Designing a nanobody against a bacterial N-acetyltransferase

Target sequence: MIQKQSWKDEIRILITDEENLGSVQISIPSYVSDIFGKADALIYALFVDDAHRRCGVAKRLLQLAEQQAKLNGVKIIGLEFNKDESESFVFEWYLNNGYKPFNKESNLLIKKI

Starting nanobody, numbered sequentially along the chain: QVQLAESGGGLVQAGGSLRLSCAASGRTSSLYIMGWFRQAPGKERDFVAGIFIITGRTYYADSVKGRFTITRDNYKNTLYLQMDSLKPEDTAVYYCKGREDDEDKDLILDVWGQGTLVTVSS

The two are predicted to dock like this:
């Protein structure tokens, strides 16, 4: 299920798994990042229910988020990842899905879509 | 390559209006976002307004919402910034920026114009 909220200068998209096992949200443009300096959109609040992790739900939601961003003209999608507050397995998972750090000091991961 | 050329700057009284143009030339089909930035003396370059070319969706800095309007002419590859209710605080060099998807090099590139000066007097 895809729900879109539009403000004058921002689109927020909520994507919920069909079985309610998780969700993801996208902001277009990214208010956390300068749209013309870093990423065109920001993924935030990617969530998967603990009991259903590693069932492909997170990857499916991530791909849907990327598809929705692409439909809205986004070519660089980003997300913030805090290494100090997250497990290293999650960081590697994003790398395996084509994300890379914007720079060495930033918590911003980006992907060309 | 894409080249950007701004025009339309000048001196205007507070409360007045001015229209900036940014003509894009070269490989303009690679542009997917265009926008306006401005730089006041002694300050960093700040975002003013932007447009996603494919969707036509526009975005504005809070300081210009309701006063400035960004538009694009599909035929001329020209970006416009209509500036109404101008304030002395709007005094700056205004720059056009484009973001390109260079598929040959698999790179996203930013292109800047040379800038056009807008001076708003009291």
């Amino acid at each position: 299920m895809i729900q879109k909220q539009s403000w004058k200068d921002e689109i927020r998209i909520l994507i919920t798994d069909e079985e309610n096992l998780g969700s993801v949200q996208i902001s277009i443009p990214s208010y956390v990042s300068d749209i013309f300096g870093k990423a065109d959109a920001l993924i935030y609040a990617l969530f998967v229910d603990d009991a259903h992790r590693r069932c492909g739900v997170a990857k499916r939601l991530l791909q849907l988020a990327e598809q929705q961003a692409k439909l809205n003209g986004v070519k660089i999608i980003g997300l913030e990842f805090n290494k100090d507050e997250s497990e290293s397995f999650v960081f590697e998972w994003y790398l395996n899905n084509g994300y890379k750090p914007f720079n060495k000091e930033s918590n911003l991961l980006i992907k060309k879509i | 390559q894409v080249q950007l050329a701004e025009s339309g700057g000048g001196l205007v009284q507070a409360g007045g209006s001015l229209r900036l143009s940014c003509a894009a030339s070269g490989r303009t089909s690679s542009l997917y976002i265009m926008g306006w930035f401005r730089q006041a003396p002694g300050k960093e370059r700040d975002f003013v307004a932007g447009i996603f070319i494919i969707t036509g969706r526009t975005y504005y800095a809070d300081s210009v919402k309701g006063r400035f309007t960004i538009t694009r002419d599909n035929y001329k590859n020209t970006l416009y910034l209509q500036m109404d209710s101008l304030k002395p605080e709007d005094t700056a060099v205004y720059y056009c920026k484009g973001r390109e998807d260079d598929e040959d090099k698999d790179l996203i590139l930013d292109v800047w114009g040379q800038g056009t000066l807008v001076t708003v007097s009291s």

None of these binders has been made or assayed, so every structure and binding effect is a prediction.

What does Y32Q do in the binder's CDR1, where tyrosine hydrogen-bonds to target D40 and packs against both D40 and K75?

Prediction: Computed binding goes down, and the design has no reliable placement. Glutamine can hydrogen-bond too, so the missing ingredient may be the ring's broad packing surface.

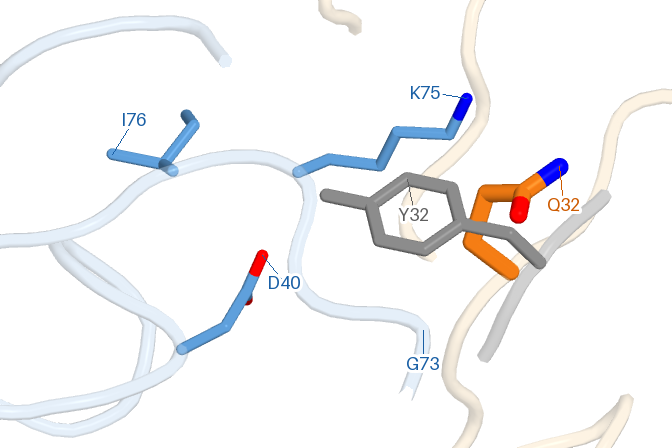
Y32Q near target D40 and K75, with the old side chain gray, the new one orange and the target's residues blue. These views use one predicted model apiece and draw its polar contacts as dashes; a bond that most other predictions lack is treated as absent in the text.

In CDR2, binder R57 rests against target I11. How does R57Y fare?

Prediction: The calculation disfavors it and finds no trustworthy pose. A rigid ring may fit poorly where a flexible chain could bend.

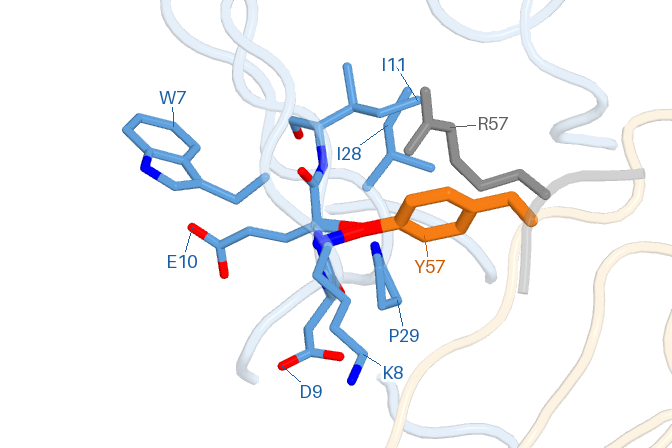
R57Y near target D9, I11 and I28.

Binder D101, in CDR3, packs on target K75 and forms salt bridges with K75 and K112. What follows from D101Q?

Prediction: A predicted loss, with the binding geometry unresolved. Neutral glutamine cannot form salt bridges, and these lysines probably need a negative partner.

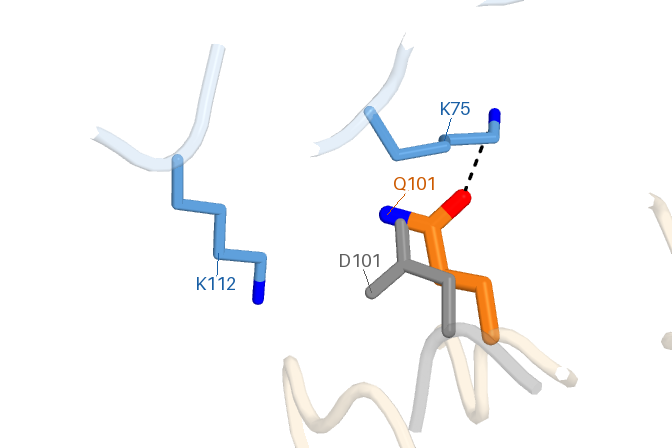
D101Q with target K75 and K112.

How about D110Q, at a CDR3 position that only grazes target F36?

Prediction: It is predicted to diminish binding, and no dependable complex emerges. So faint a contact does not explain the result.

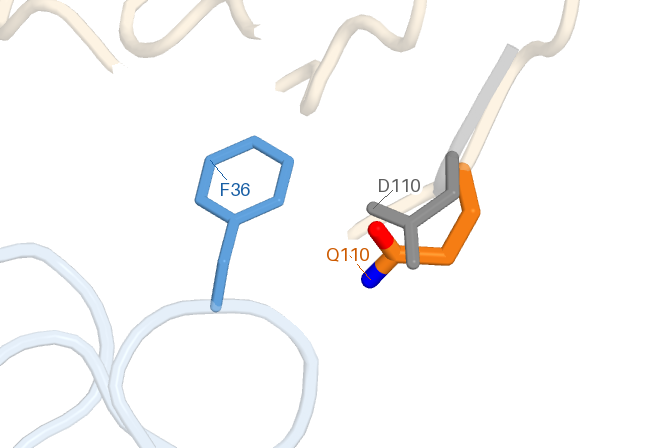
D110Q with target F36.

Binder R99, in CDR3, packs on target F36, hydrogen-bonds to its backbone and forms a salt bridge with target D40. What happens with R99I?

Prediction: Computed binding falls, leaving the pose uncertain. Isoleucine is hydrophobic enough for packing, but likely suffers from having neither arginine's charge nor its hydrogen-bond donors.

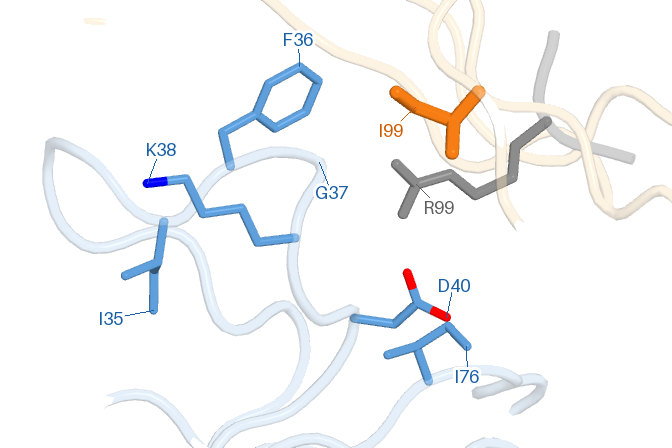
R99I near target F36, G37 and D40.

Binder G35, in CDR1, lies at the fringe of target F36. What is the effect of G35P?

Prediction: The swap is disfavored, with no convincing docked arrangement. Proline restricts the backbone and removes its amide hydrogen, which could disturb the nanobody's own fold.

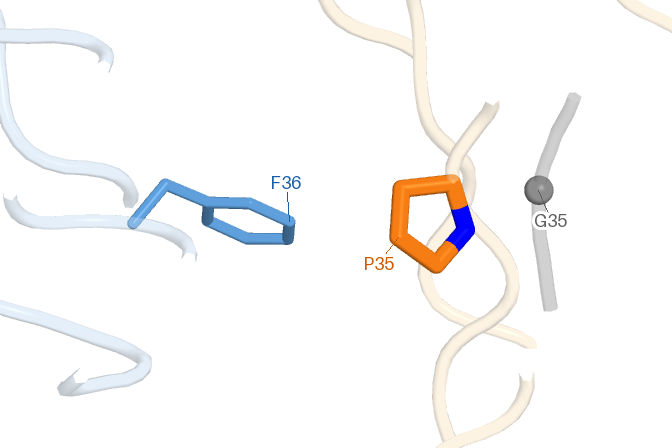
G35P with target F36.

What does R99S make of the binder's links to target F36 and D40?

Prediction: This is a predicted loss, without a credible pose. Serine is polar but short and neutral. Together with the isoleucine result, this suggests that reach and positive charge matter here.

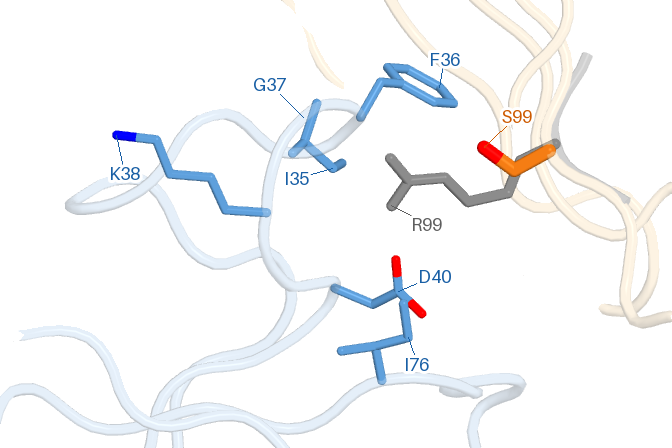
R99S near target F36, G37 and D40.

Binder I33, in CDR1, packs against target F36 and D40. What comes of the isomer swap I33L?

Prediction: It is predicted to boost binding, and this design becomes the parent sequence. L33 keeps target F36 and trades D40 for I35, while binder F47 loses touch with F36 and binder Y59 with target I28. Leucine branches farther from the backbone, perhaps directing its hydrophobic surface toward better-matched neighbors.

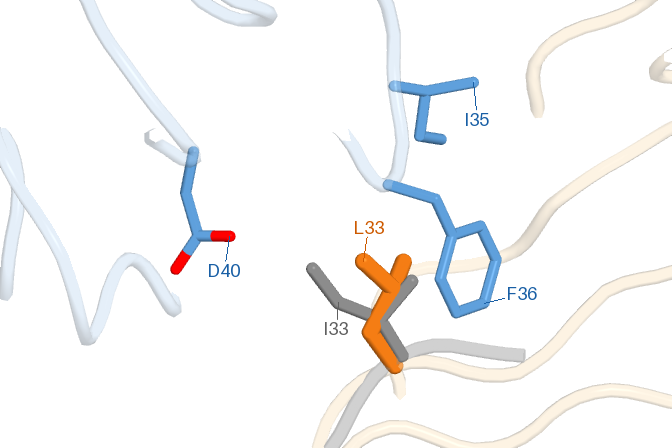
I33L with target I35, F36 and D40.

In the binder's CDR3, G98 just brushes target F36. What does G98W bring?

Prediction: A large predicted loss, and no settled pose. Tryptophan may find no room here, or the loop may need a backbone shape that glycine adopts most easily.

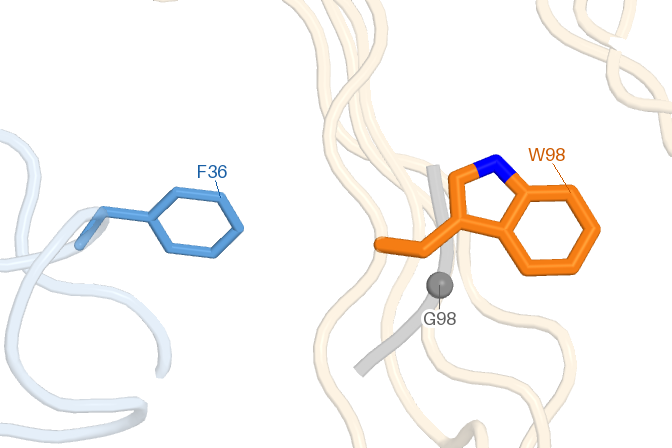
G98W with target F36.

Binder I108, also in CDR3, lies against target I76 and K112. How does I108M compare?

Prediction: Computed binding drops sharply, and the binder cannot be placed reliably. Methionine is also hydrophobic, but its longer, flexible chain may pack less snugly than a compact, branched one.

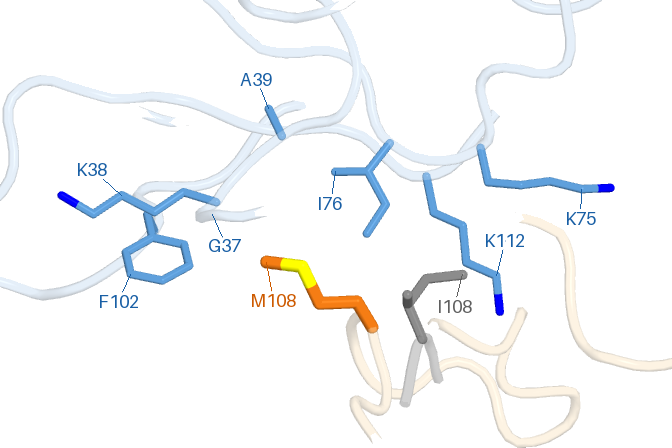
I108M near target K75, I76 and K112.

What about G98K, at the binder glycine that skims target F36?

Prediction: The calculation strongly disfavors it and yields no firm pose. Lysine and tryptophan differ greatly in chemistry, so their shared problem is probably added bulk or lost backbone freedom.

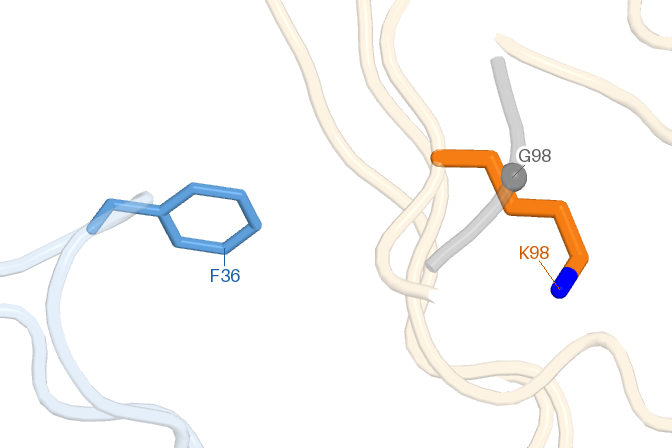
G98K with target F36.

Binder Y59, in CDR2, packs on target D9, P29 and I35. What changes with Y59W?

Prediction: Computed binding goes down. W59 retains D9 and P29 but touches F36 in place of I35. Binder L33 also loses target I35, while binder F47 regains F36. The larger ring may shift the packing away from I35.

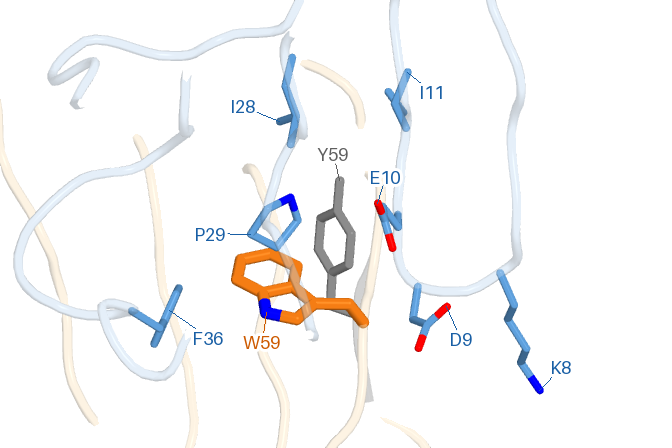
Y59W near target D9, P29 and F36.

Binder T55 touches target N72, and binder Y59 meets target D9, P29 and I35. What happens when T55V and Y59F are made together in CDR2?

Prediction: The pair gives a predicted gain, and both swaps enter the parent sequence. Each new residue keeps the same partners, and binder K97 picks up a hydrogen bond to the backbone of target F36. Both swaps shed a hydroxyl while roughly preserving shape, which may make burial easier, but their contributions cannot be separated.

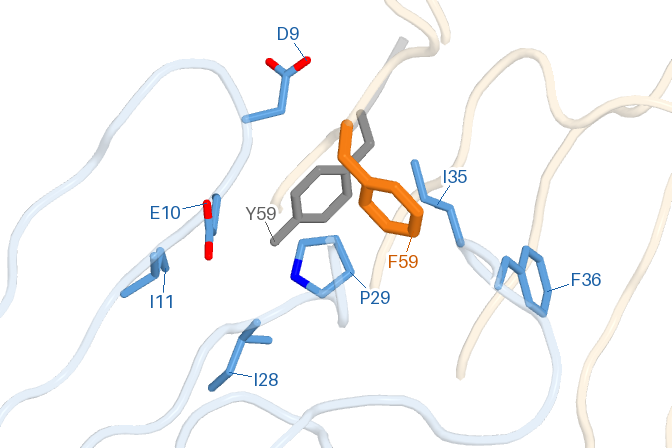
Y59F near target D9, P29 and I35.

Binder L33 now packs on target F36, and binder I108 on target I76 and K112. How does L33F combined with I108M fare?

Prediction: It is predicted to diminish binding greatly, with no believable pose. I108M alone already gave a large predicted loss, so this says little about phenylalanine at position 33.

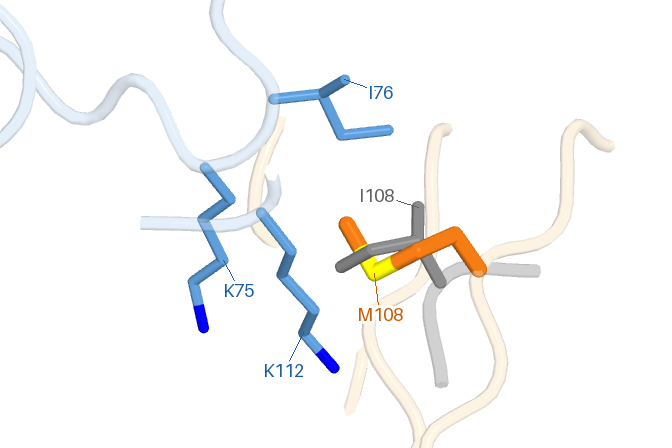
I108M with target K75, I76 and K112.

What does I108V do to the binder's packing against target I76 and K112?

Prediction: Computed binding is essentially unchanged, and the parent sequence keeps isoleucine. V108 reaches the same partners. Unlike methionine, valine shares isoleucine's branch next to the backbone, which may matter more than exact size.

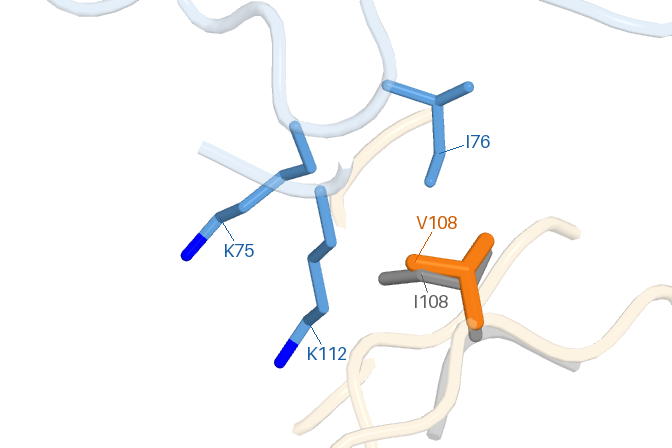
I108V with target K75, I76 and K112.

Binder R57 still leans on target I11. What results from R57Q?

Prediction: Computed binding goes up, and Q57 joins the parent sequence. It keeps the I11 contact and adds hydrogen bonds to the backbone of target D9 and I28. Its slim amide can both donate and accept hydrogen bonds, and plausibly fits this backbone better than arginine or tyrosine does.

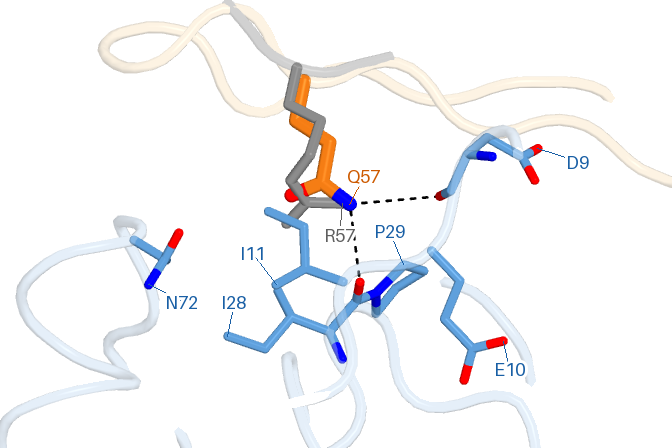
R57Q near target D9, I11 and I28.

Binder Y32 packs against target D40 and K75 and hydrogen-bonds to D40. What is the effect of Y32E?

Prediction: A large predicted loss, with the pose left in doubt. Glutamate lacks the ring, as glutamine does. Although it might pair with K75, its negative charge probably repels D40.

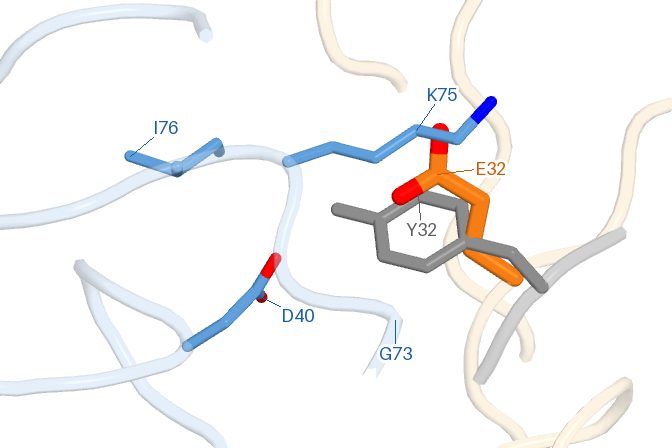
Y32E, laid onto the earlier design's pose, near target D40 and K75.

Binder F52, in CDR2, covers target I28, P29, D40 and G73. Binder R99 packs on target F36, hydrogen-bonds to the G37 backbone and pairs with D40. How do F52K and R99K fare together?

Prediction: They are strongly disfavored, and no reliable complex results. Lysine at 52 gives up an aromatic face, while lysine at 99 keeps the charge but loses arginine's broad hydrogen-bonding head. Either or both could be responsible.

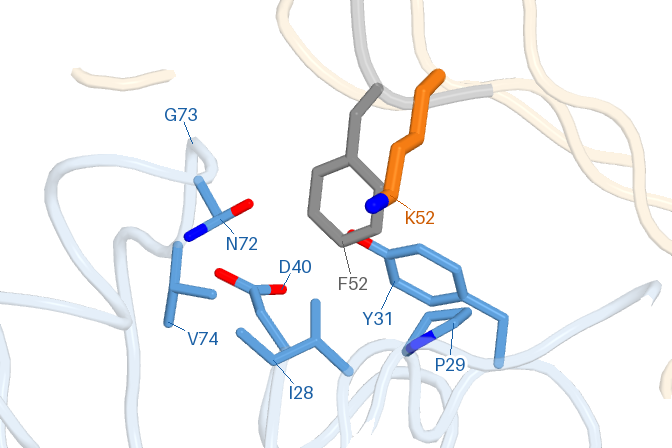
F52K near target I28, P29, D40 and G73.

The best design overall carries I33L, T55V, R57Q and Y59F. Its predicted binding is far better than the starting nanobody's, and its modelled interface is moderately confident.

Final sequence: QVQLAESGGGLVQAGGSLRLSCAASGRTSSLYLMGWFRQAPGKERDFVAGIFIIVGQTFYADSVKGRFTITRDNYKNTLYLQMDSLKPEDTAVYYCKGREDDEDKDLILDVWGQGTLVTVSS

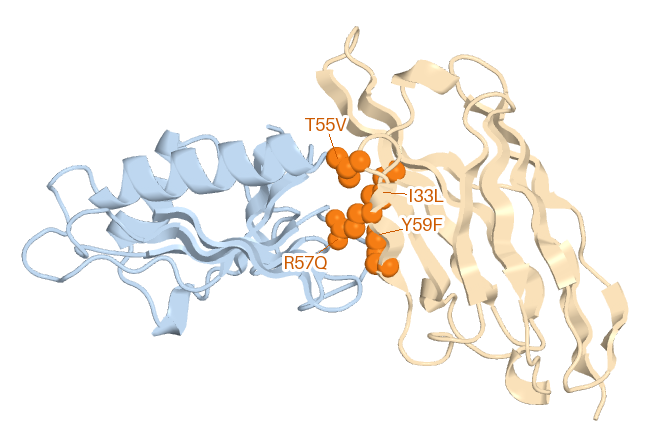
The final complex, with the target pale blue, the binder pale orange and the side chains that differ from the start as orange spheres.

For this target, the predictions favor close-fitting hydrophobic side chains around its I35 and F36. Binder L33, F37, F47 and F59 supply them, with F52 covering nearby target I28 and P29. Leucine is preferred to isoleucine at binder position 33, and V55 with F59 is favored as a pair. Position 57 suits glutamine, whose amide reaches the target's backbone, and position 108 suits isoleucine or valine against target I76.

The calculations also favor keeping the polar anchors: binder Y32 and R99 facing target D40, and binder D101 facing target K75 and K112. Salt bridges from binder K65 to target D9 and binder D106 to target K112, and binder K97's hold on target F36, complete the modelled site, though no swap probes them.

In the binder, the predictions argue against removing the ring at 32 or the charge at 99 or 101, and against tyrosine at 57, tryptophan at 59 or methionine at 108. They also favor leaving G35, G98 and D110 alone, even though these hardly contact the target.